Scientist: The target is the flagellar assembly factor FliW from an unclassified Clostridium.

Target sequence: MKFKTEINGVIDFDEKDVIVFKHGLPGFENLNKFVLMELDEYSPFKILHSIEDKNVGMVTISPFHVMGDYEIDLSNNVIEELNIDNAEDVLVLSTVTLNNQVSKFTTNLRAPIIVNLKNNLGYQIILDEEKYSIKHSLNKE

Starting minibinder: RSAFEAFMEMAAALGLTLEEALELLEAIYEEMERRMEGASEEARERFRRLYERFKRFFEMLLRFARR

Backbone model:
Amino acid sequence: MKFKTEINGVIDFDEKDVIVFKHGLPGFENLNKFVLMELDEYSPFKILHSIEDKNVGMVTISPFHVMGDYEIDLSNNVIEELNIDNAEDVLVLSTVTLNNQVSKFTTNLRAPIIVNLKNNLGYQIILDEEKYSIKHSLNKE
Amino acid sequence: RSAFEAFMEMAAALGLTLEEALELLEAIYEEMERRMEGASEEARERFRRLYERFKRFFEMLLRFARR
């Protein structure tokens, strides 16, 4: 299947790889279907792109890659909503906010996106903990 | 730690923009290509593919940043 994006060219994807957000994402509540683009196997960045709106895509990174002691507790509601059986099947993504200056890239560690890789159901959660920043720097100081 | 991460850290430490990072990447590639004239064709091809991956990634980031 093919989907033409505004800035990332044509996405060639299989129906089985479509990630479904039943309630959409915050800010994009009418968009339910996304694909995860891996541009390079050595890059920590991935693109989560809508297949319903050519203008909606976001850069993501694993929060565990950015913060080694990163932890999340999934509520029973989220576990049931996503039909999560095993922690091994869970992919966690954190959105990246880009800047013209590389030193100013940040990631939102407070609002991770959760994907069950067994069924490709996704859900964005918001953590209550004050220790996770919405503008965590990607660069070491 | 990957080559992508090392380059990103260097670009950040140098205070580069995404455009400047792309220019630096190209300059590094051109210099290394000259230094690899005696290397095997396989080694040169692997290095070229790595450069093309970095370039494509940074061009994508630049397009997102300009939105």

Colleague: All structures and binding outcomes here are computed predictions, with no experimental support.

Scientist: What does the binder mutation F64Q do?

Colleague: Predicted binding stays about the same. In the binder's third helix, Phe64 fills a largely hydrophobic target patch that includes Ile7, Ile47, Gly57, Val59 and Leu98. Glutamine gives up Ile47 and Gly57 but forms a hydrogen bond to the target's Asn8, which may offset the lost packing.

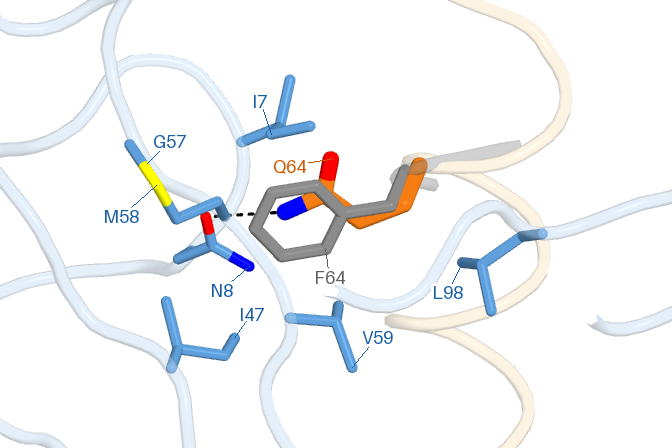
F64Q, with the old side chain in gray, the new one in orange, and target residues including Ile7, Asn8 and Leu98 in blue. Here and below, any dashes link polar atoms that lie close in one sampled model; the text follows the consensus of the predictions, so the two can differ.

Scientist: What about R53N, earlier in that helix?

Colleague: Affinity is expected to be much the same. The binder's Arg53 makes a salt bridge with target Asp40 and leans against Tyr42. The shorter, neutral asparagine simply touches Asp40, suggesting that this charge pair contributes little.

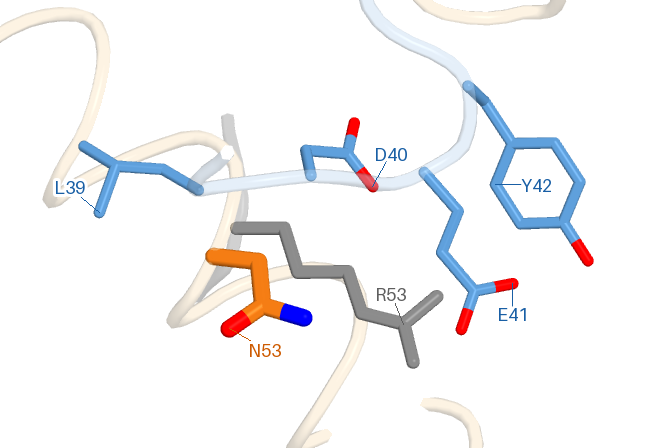
R53N beside target residues Leu39, Asp40, Glu41 and Tyr42.

Scientist: And R53Q+F64L?

Colleague: This candidate is about as likely to bind as the start, by the model. The binder's Gln53 stays against target Asp40 without a salt bridge, and its Leu64 reaches only Ile7 and Leu98 of the target's hydrophobic patch. An aromatic ring seems dispensable at position 64.

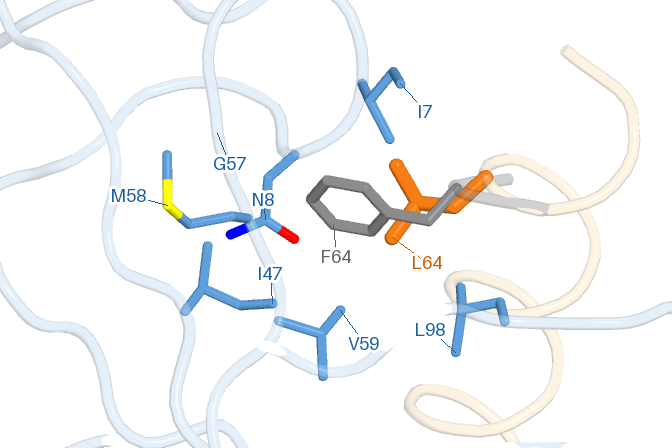
F64L among target residues including Ile7, Ile47, Val59 and Leu98.

Scientist: How does L18N+R53W fare?

Colleague: It is predicted to bind far more weakly. Leu18, in the binder's second helix, rests against target Val102 and Phe105 while its backbone bonds to that of target Asn100. Polar asparagine may suit those hydrophobic neighbours poorly, though the bulky tryptophan could also hurt. The candidate cannot be placed reliably, so its contacts are unknown.

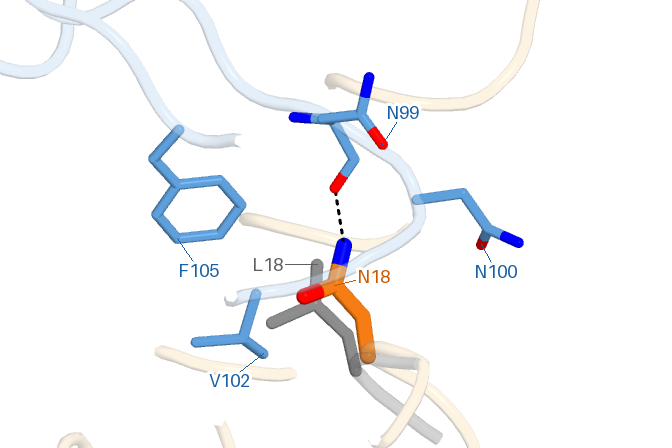
L18N near target residues Asn100, Val102 and Phe105.

Scientist: What happens with L61M?

Colleague: The modelled interaction holds steady. Leu61, in the binder's third helix, meets target Val59, Leu98 and Phe105. Methionine loses Val59 but keeps the others, so a flexible hydrophobic chain of similar size appears adequate.

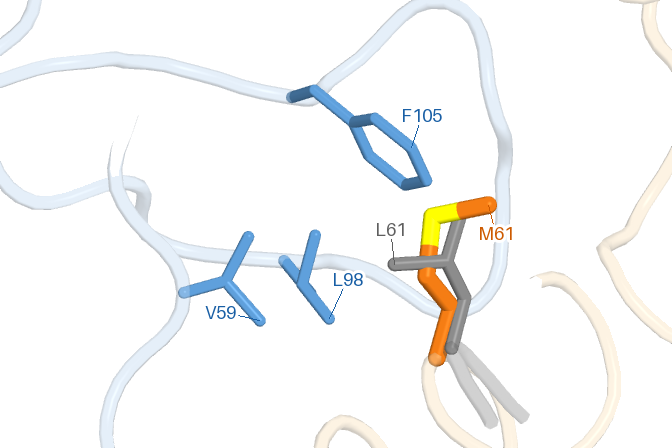
L61M with target residues Val59, Leu98 and Phe105.

Scientist: And M60W+R63L?

Colleague: Expected affinity is little changed, leaving the start as the best design so far. At binder position 60, tryptophan keeps target Ile47 and exchanges Leu39 for Asn8. At position 63, leucine still touches target Ile7 but cannot make arginine's hydrogen bond to its backbone. The effects may be small or may cancel.

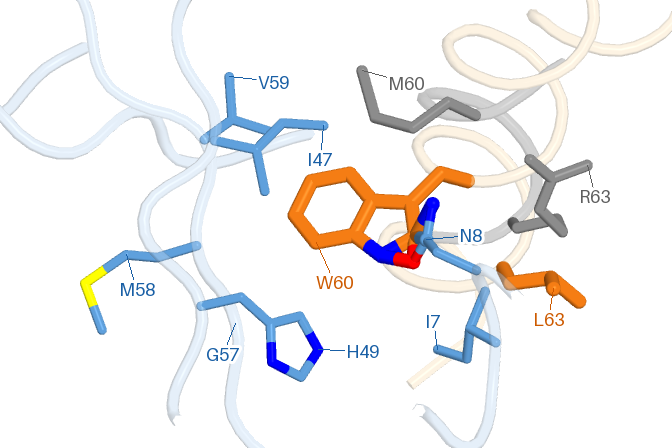
M60W+R63L near target residues including Ile7, Asn8 and Ile47.

Scientist: What comes of A12W+L18Y?

Colleague: The pair is expected to reduce affinity. Ala12, in the binder's first helix, sits close against target Val102, Ser103 and Asn139, and the binder's Leu18 shares Val102. Large aromatics could crowd that target loop, but no dependable binding geometry emerges to confirm it.

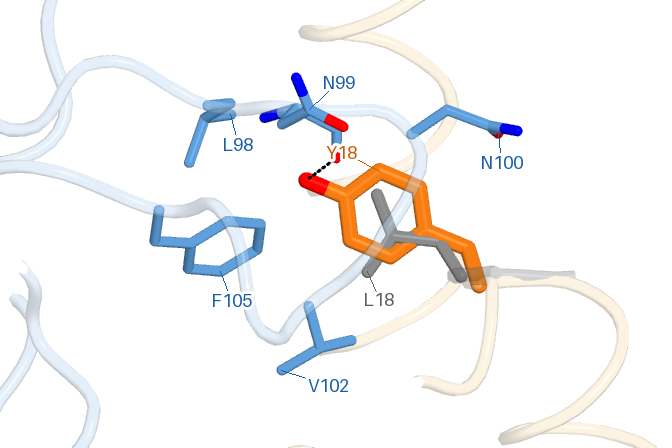
L18Y beside target residues including Asn100, Val102 and Phe105.

Scientist: How about L18G+E37R+R53L+F57L?

Colleague: The candidate is less likely to bind, by the model, and its position on the target is uncertain. Glycine removes the binder's Leu18 side chain, R53L removes the charge facing target Asp40, and F57L shrinks the group lying against target Ser43 and Phe45. The binder's Glu37, in a loop, has no lasting contact to lose. Reduced hydrophobic packing is a plausible cause, though no single mutation can be blamed.

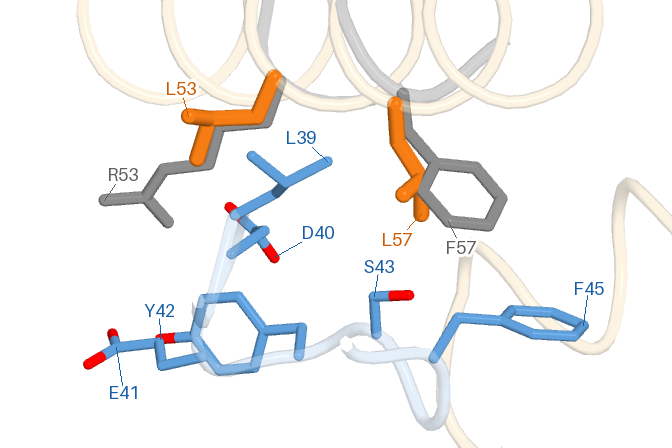
R53L+F57L, laid onto the earlier design's pose, with target residues including Asp40, Tyr42 and Phe45.

Scientist: And L18T+L61V?

Colleague: The modelled interaction gets weaker, with no clear bound arrangement. Both binder leucines touch target Phe105, from different helices. Threonine and valine are shorter and branch near the backbone, so they may reach it poorly and may also destabilize those helices.

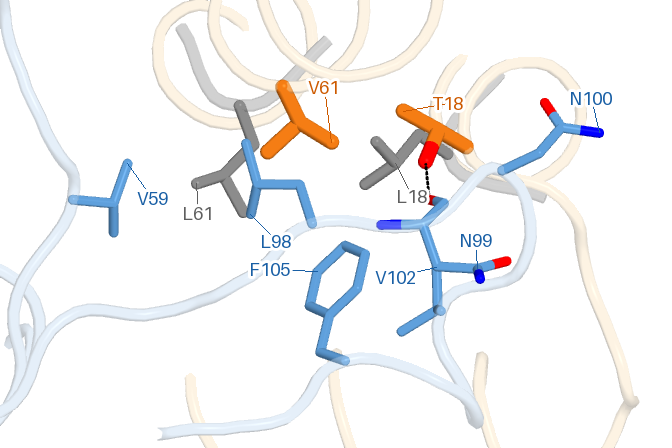
L18T+L61V around target residues including Leu98, Val102 and Phe105.

Scientist: What does F4W+L18F give?

Colleague: Weaker predicted binding, so the start remains the best design so far. The binder's Phe4, in the first helix, lies along target Tyr42, Ser43 and Pro44. Both mutations add hydrophobic bulk, and the new contacts cannot be assigned with confidence. Every candidate replacing binder Leu18 has fared worse, hinting that its shape matters, although other mutations always come along.

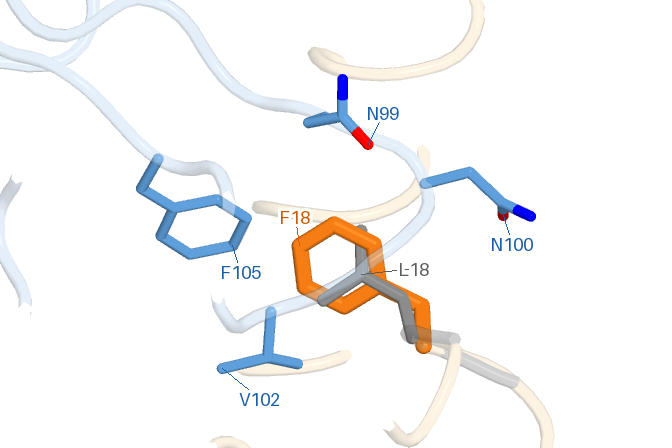
L18F next to target residues Asn99, Asn100, Val102 and Phe105.

Scientist: What about E9Q+R53N+L61M+R67Q?

Colleague: It is predicted to bind more tightly and becomes the best design so far. The binder's Asn53 meets target Glu41 instead of Asp40 and Tyr42, while its Met61 keeps target Leu98 and Phe105. Its Gln9 has no consistent contact, and its terminal Gln67 loses arginine's hydrogen bond to the backbone of target Asn55.

Elsewhere, binder Ser2 gains a hydrogen bond to the backbone of target Ser43, though the first helix loses some packing. R53N and L61M were each neutral alone, so the gain may come from the combination or from the glutamines. The contacts do not settle it.

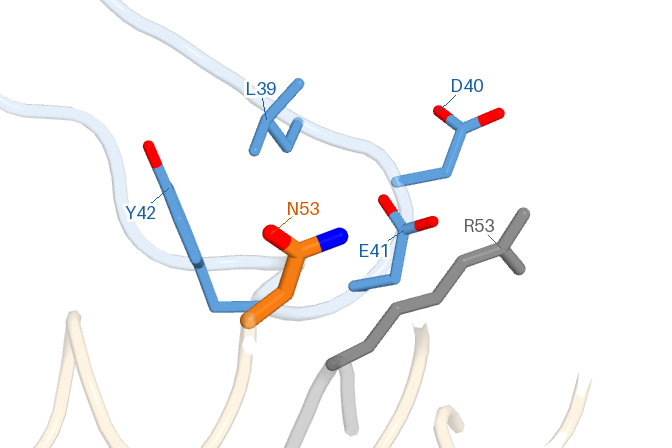
R53N alongside target residues Asp40, Glu41 and Tyr42.

Scientist: On that design, what does S2T+R63L do?

Colleague: Predicted affinity stays level, and the pair is not kept. In the binder's opening loop, threonine has a hydroxyl as serine does, and the hydrogen bond to target Ser43 persists. Binder Leu63 preserves the contact with target Ile7, suggesting that a positive charge is unnecessary there.

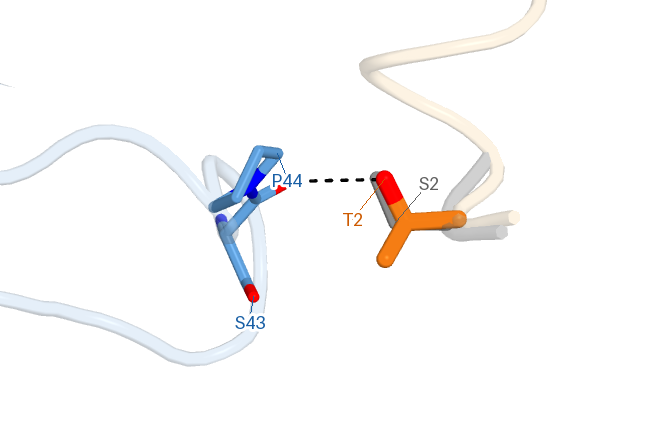
S2T with target residues Ser43 and Pro44.

Scientist: And L50T+A65V?

Colleague: These third-helix mutations are expected to enhance affinity, and both carry forward. The binder's Ala65 only grazes target Leu98 and Asn99, whereas valine settles against both and reaches Asn100. Threonine at binder position 50 loosens the contact with target Glu41. Valine filling spare room is the likelier explanation, but neither mutation is tested alone.

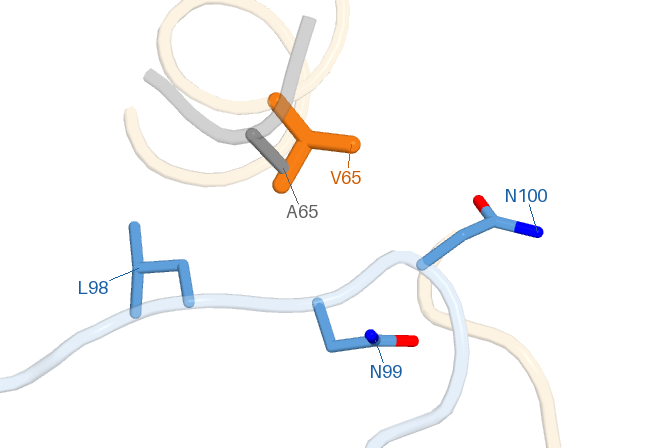
A65V beside target residues Leu98, Asn99 and Asn100.

Scientist: How does F57L+M60W compare?

Colleague: By the model, it is less likely to bind than the best design so far. The binder's Phe57 now spans target Tyr42, Phe45 and Ile47, and leucine retains only Tyr42. Binder Trp60 keeps methionine's contacts with target Ile47 and Val59 and adds Asn8. Since M60W was tolerated in an earlier pair, losing the ring at 57 is the more probable cause.

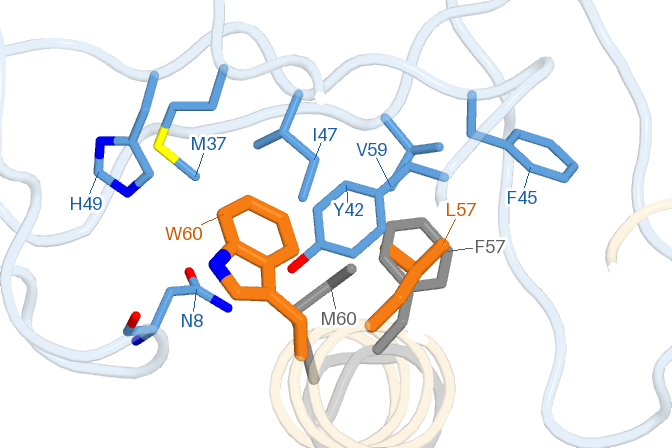
F57L+M60W among target residues including Asn8, Tyr42, Phe45 and Ile47.

Scientist: What about M60Y+F64Q?

Colleague: The modelled interaction gets stronger, making this the best design so far. The binder's Tyr60 keeps target Ile47 and Val59, adds Ile7, and forms hydrogen bonds to His49 and the backbone of Met58. Binder Gln64 leaves target Ile7 and Val59 but stays against Leu98 and bonds to the backbone of Gly57.

F64Q alone was neutral in the starting design. The two may be complementary, with the ring at 60 covering hydrophobic surface while glutamine satisfies a polar backbone group.

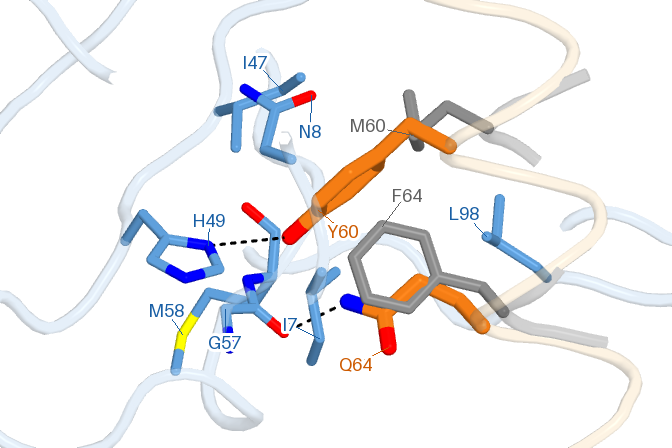
M60Y+F64Q with target residues including Ile47, His49, Gly57 and Met58.

Scientist: And Q9E+Y60F?

Colleague: Expected affinity is essentially unchanged, so the binder keeps Gln9 and Tyr60. Position 9 has no stable contact either way. Phenylalanine loses tyrosine's hydrogen bonds but retains target Ile7, Ile47 and Val59 and adds Asn8 and Gly57. The ring's packing may therefore matter more than the hydroxyl.

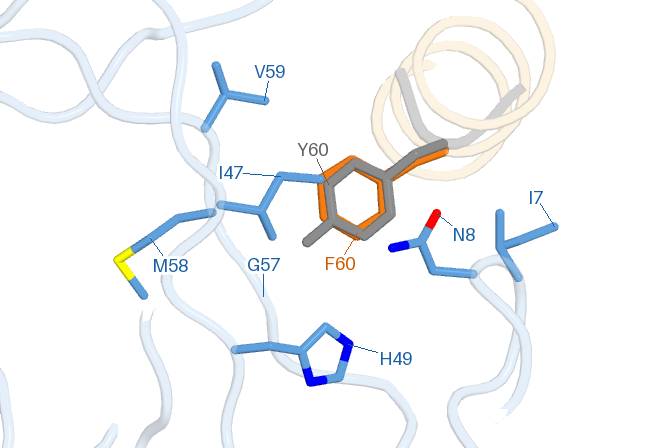
Y60F amid target residues including Ile7, Ile47, His49 and Val59.

Scientist: What does F54A do?

Colleague: The candidate is more likely to bind, by the model, and the mutation is kept. Phe54, in the binder's third helix, lies against target Glu41. Alanine hardly reaches it, and binder Phe4 picks up a contact with that glutamate. Removing a bulky ring may let this acidic target loop sit more comfortably, though the contacts explain the gain only in part.

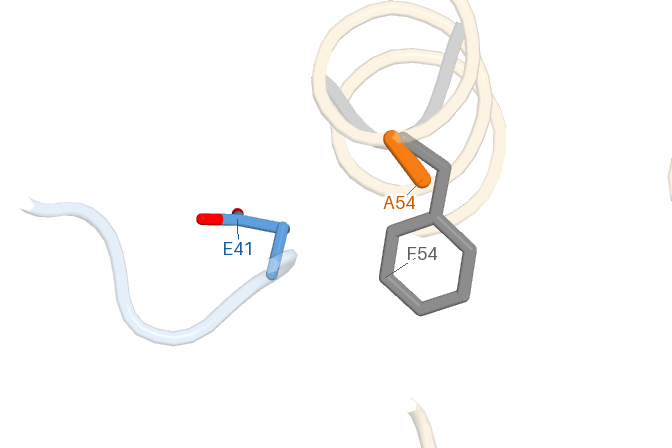
F54A next to target residue Glu41.

Scientist: How about F4Y+L16H?

Colleague: It is expected to reduce affinity sharply. The binder's Phe4 nestles among target Glu41, Tyr42 and Phe45, whereas tyrosine shifts to Asp40 and Ser43, forming a hydrogen bond with Asp40. Binder Asn53 gains hydrogen bonds too, but binder Ser2 loses its hold on target Ser43. In the binder's loop, His16 preserves the backbone bond to target Val102.

The added hydroxyl may pull the ring off its aromatic partners, at a cost the new bonds do not repay. A penalty from histidine cannot be excluded.

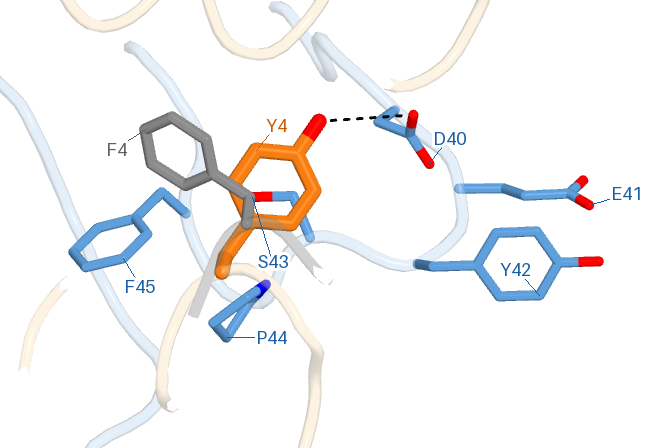
F4Y near target residues including Asp40, Tyr42, Ser43 and Phe45.

Scientist: And E5K+Q9L?

Colleague: This pair of first-helix mutations makes the modelled interaction weaker. The binder's Glu5 touches target Pro44 and forms a hydrogen bond with His65, while lysine keeps only Pro44. Binder Leu9 makes firmer contact with target Asn139, but that apparently cannot compensate for removing the histidine's acidic partner.

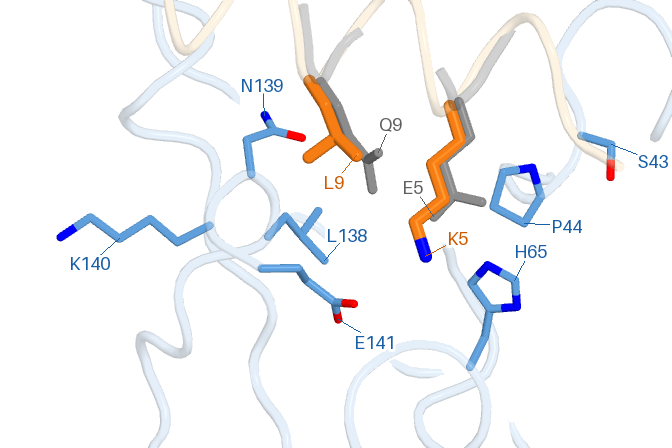
E5K+Q9L with target residues including Pro44, His65 and Asn139.

Scientist: Which design comes out best overall?

Colleague: The one carrying E9Q+L50T+R53N+F54A+M60Y+L61M+F64Q+A65V+R67Q. It is predicted to bind far more tightly than the start, with a confidently modelled interface.

Final sequence: RSAFEAFMQMAAALGLTLEEALELLEAIYEEMERRMEGASEEARERFRRTYENAKRFFEYMLRQVRQ

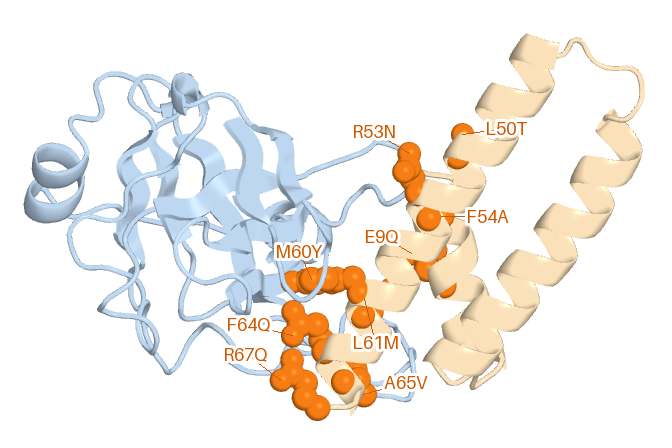
The whole final complex, with the target in pale blue, the binder in pale orange, and side chains that differ from the start as orange spheres.

Scientist: So what does FliW want from a binder?

Colleague: The predictions favor a third helix that covers the target's hydrophobic surface around Phe45, Ile47, Val59 and Leu98. On the binder, that means phenylalanine at 57, tyrosine or phenylalanine at 60 paired with glutamine at 64, methionine or leucine at 61, and probably valine at 65. Facing the target's acidic loop, they favor a small residue at 54 and show no need for a salt bridge from 53.

They also favor keeping the binder's backbone bonds from 16 and 18 to target Val102 and Asn100, its Leu18 against target Val102 and Phe105, its Phe4 against target Tyr42 and Phe45, and its Glu5 beside target His65. The changes to avoid, all inferred from combined mutations, are replacing Leu18, shrinking Phe57, putting a large residue at 12, enlarging or hydroxylating Phe4, and reversing the charge at 5.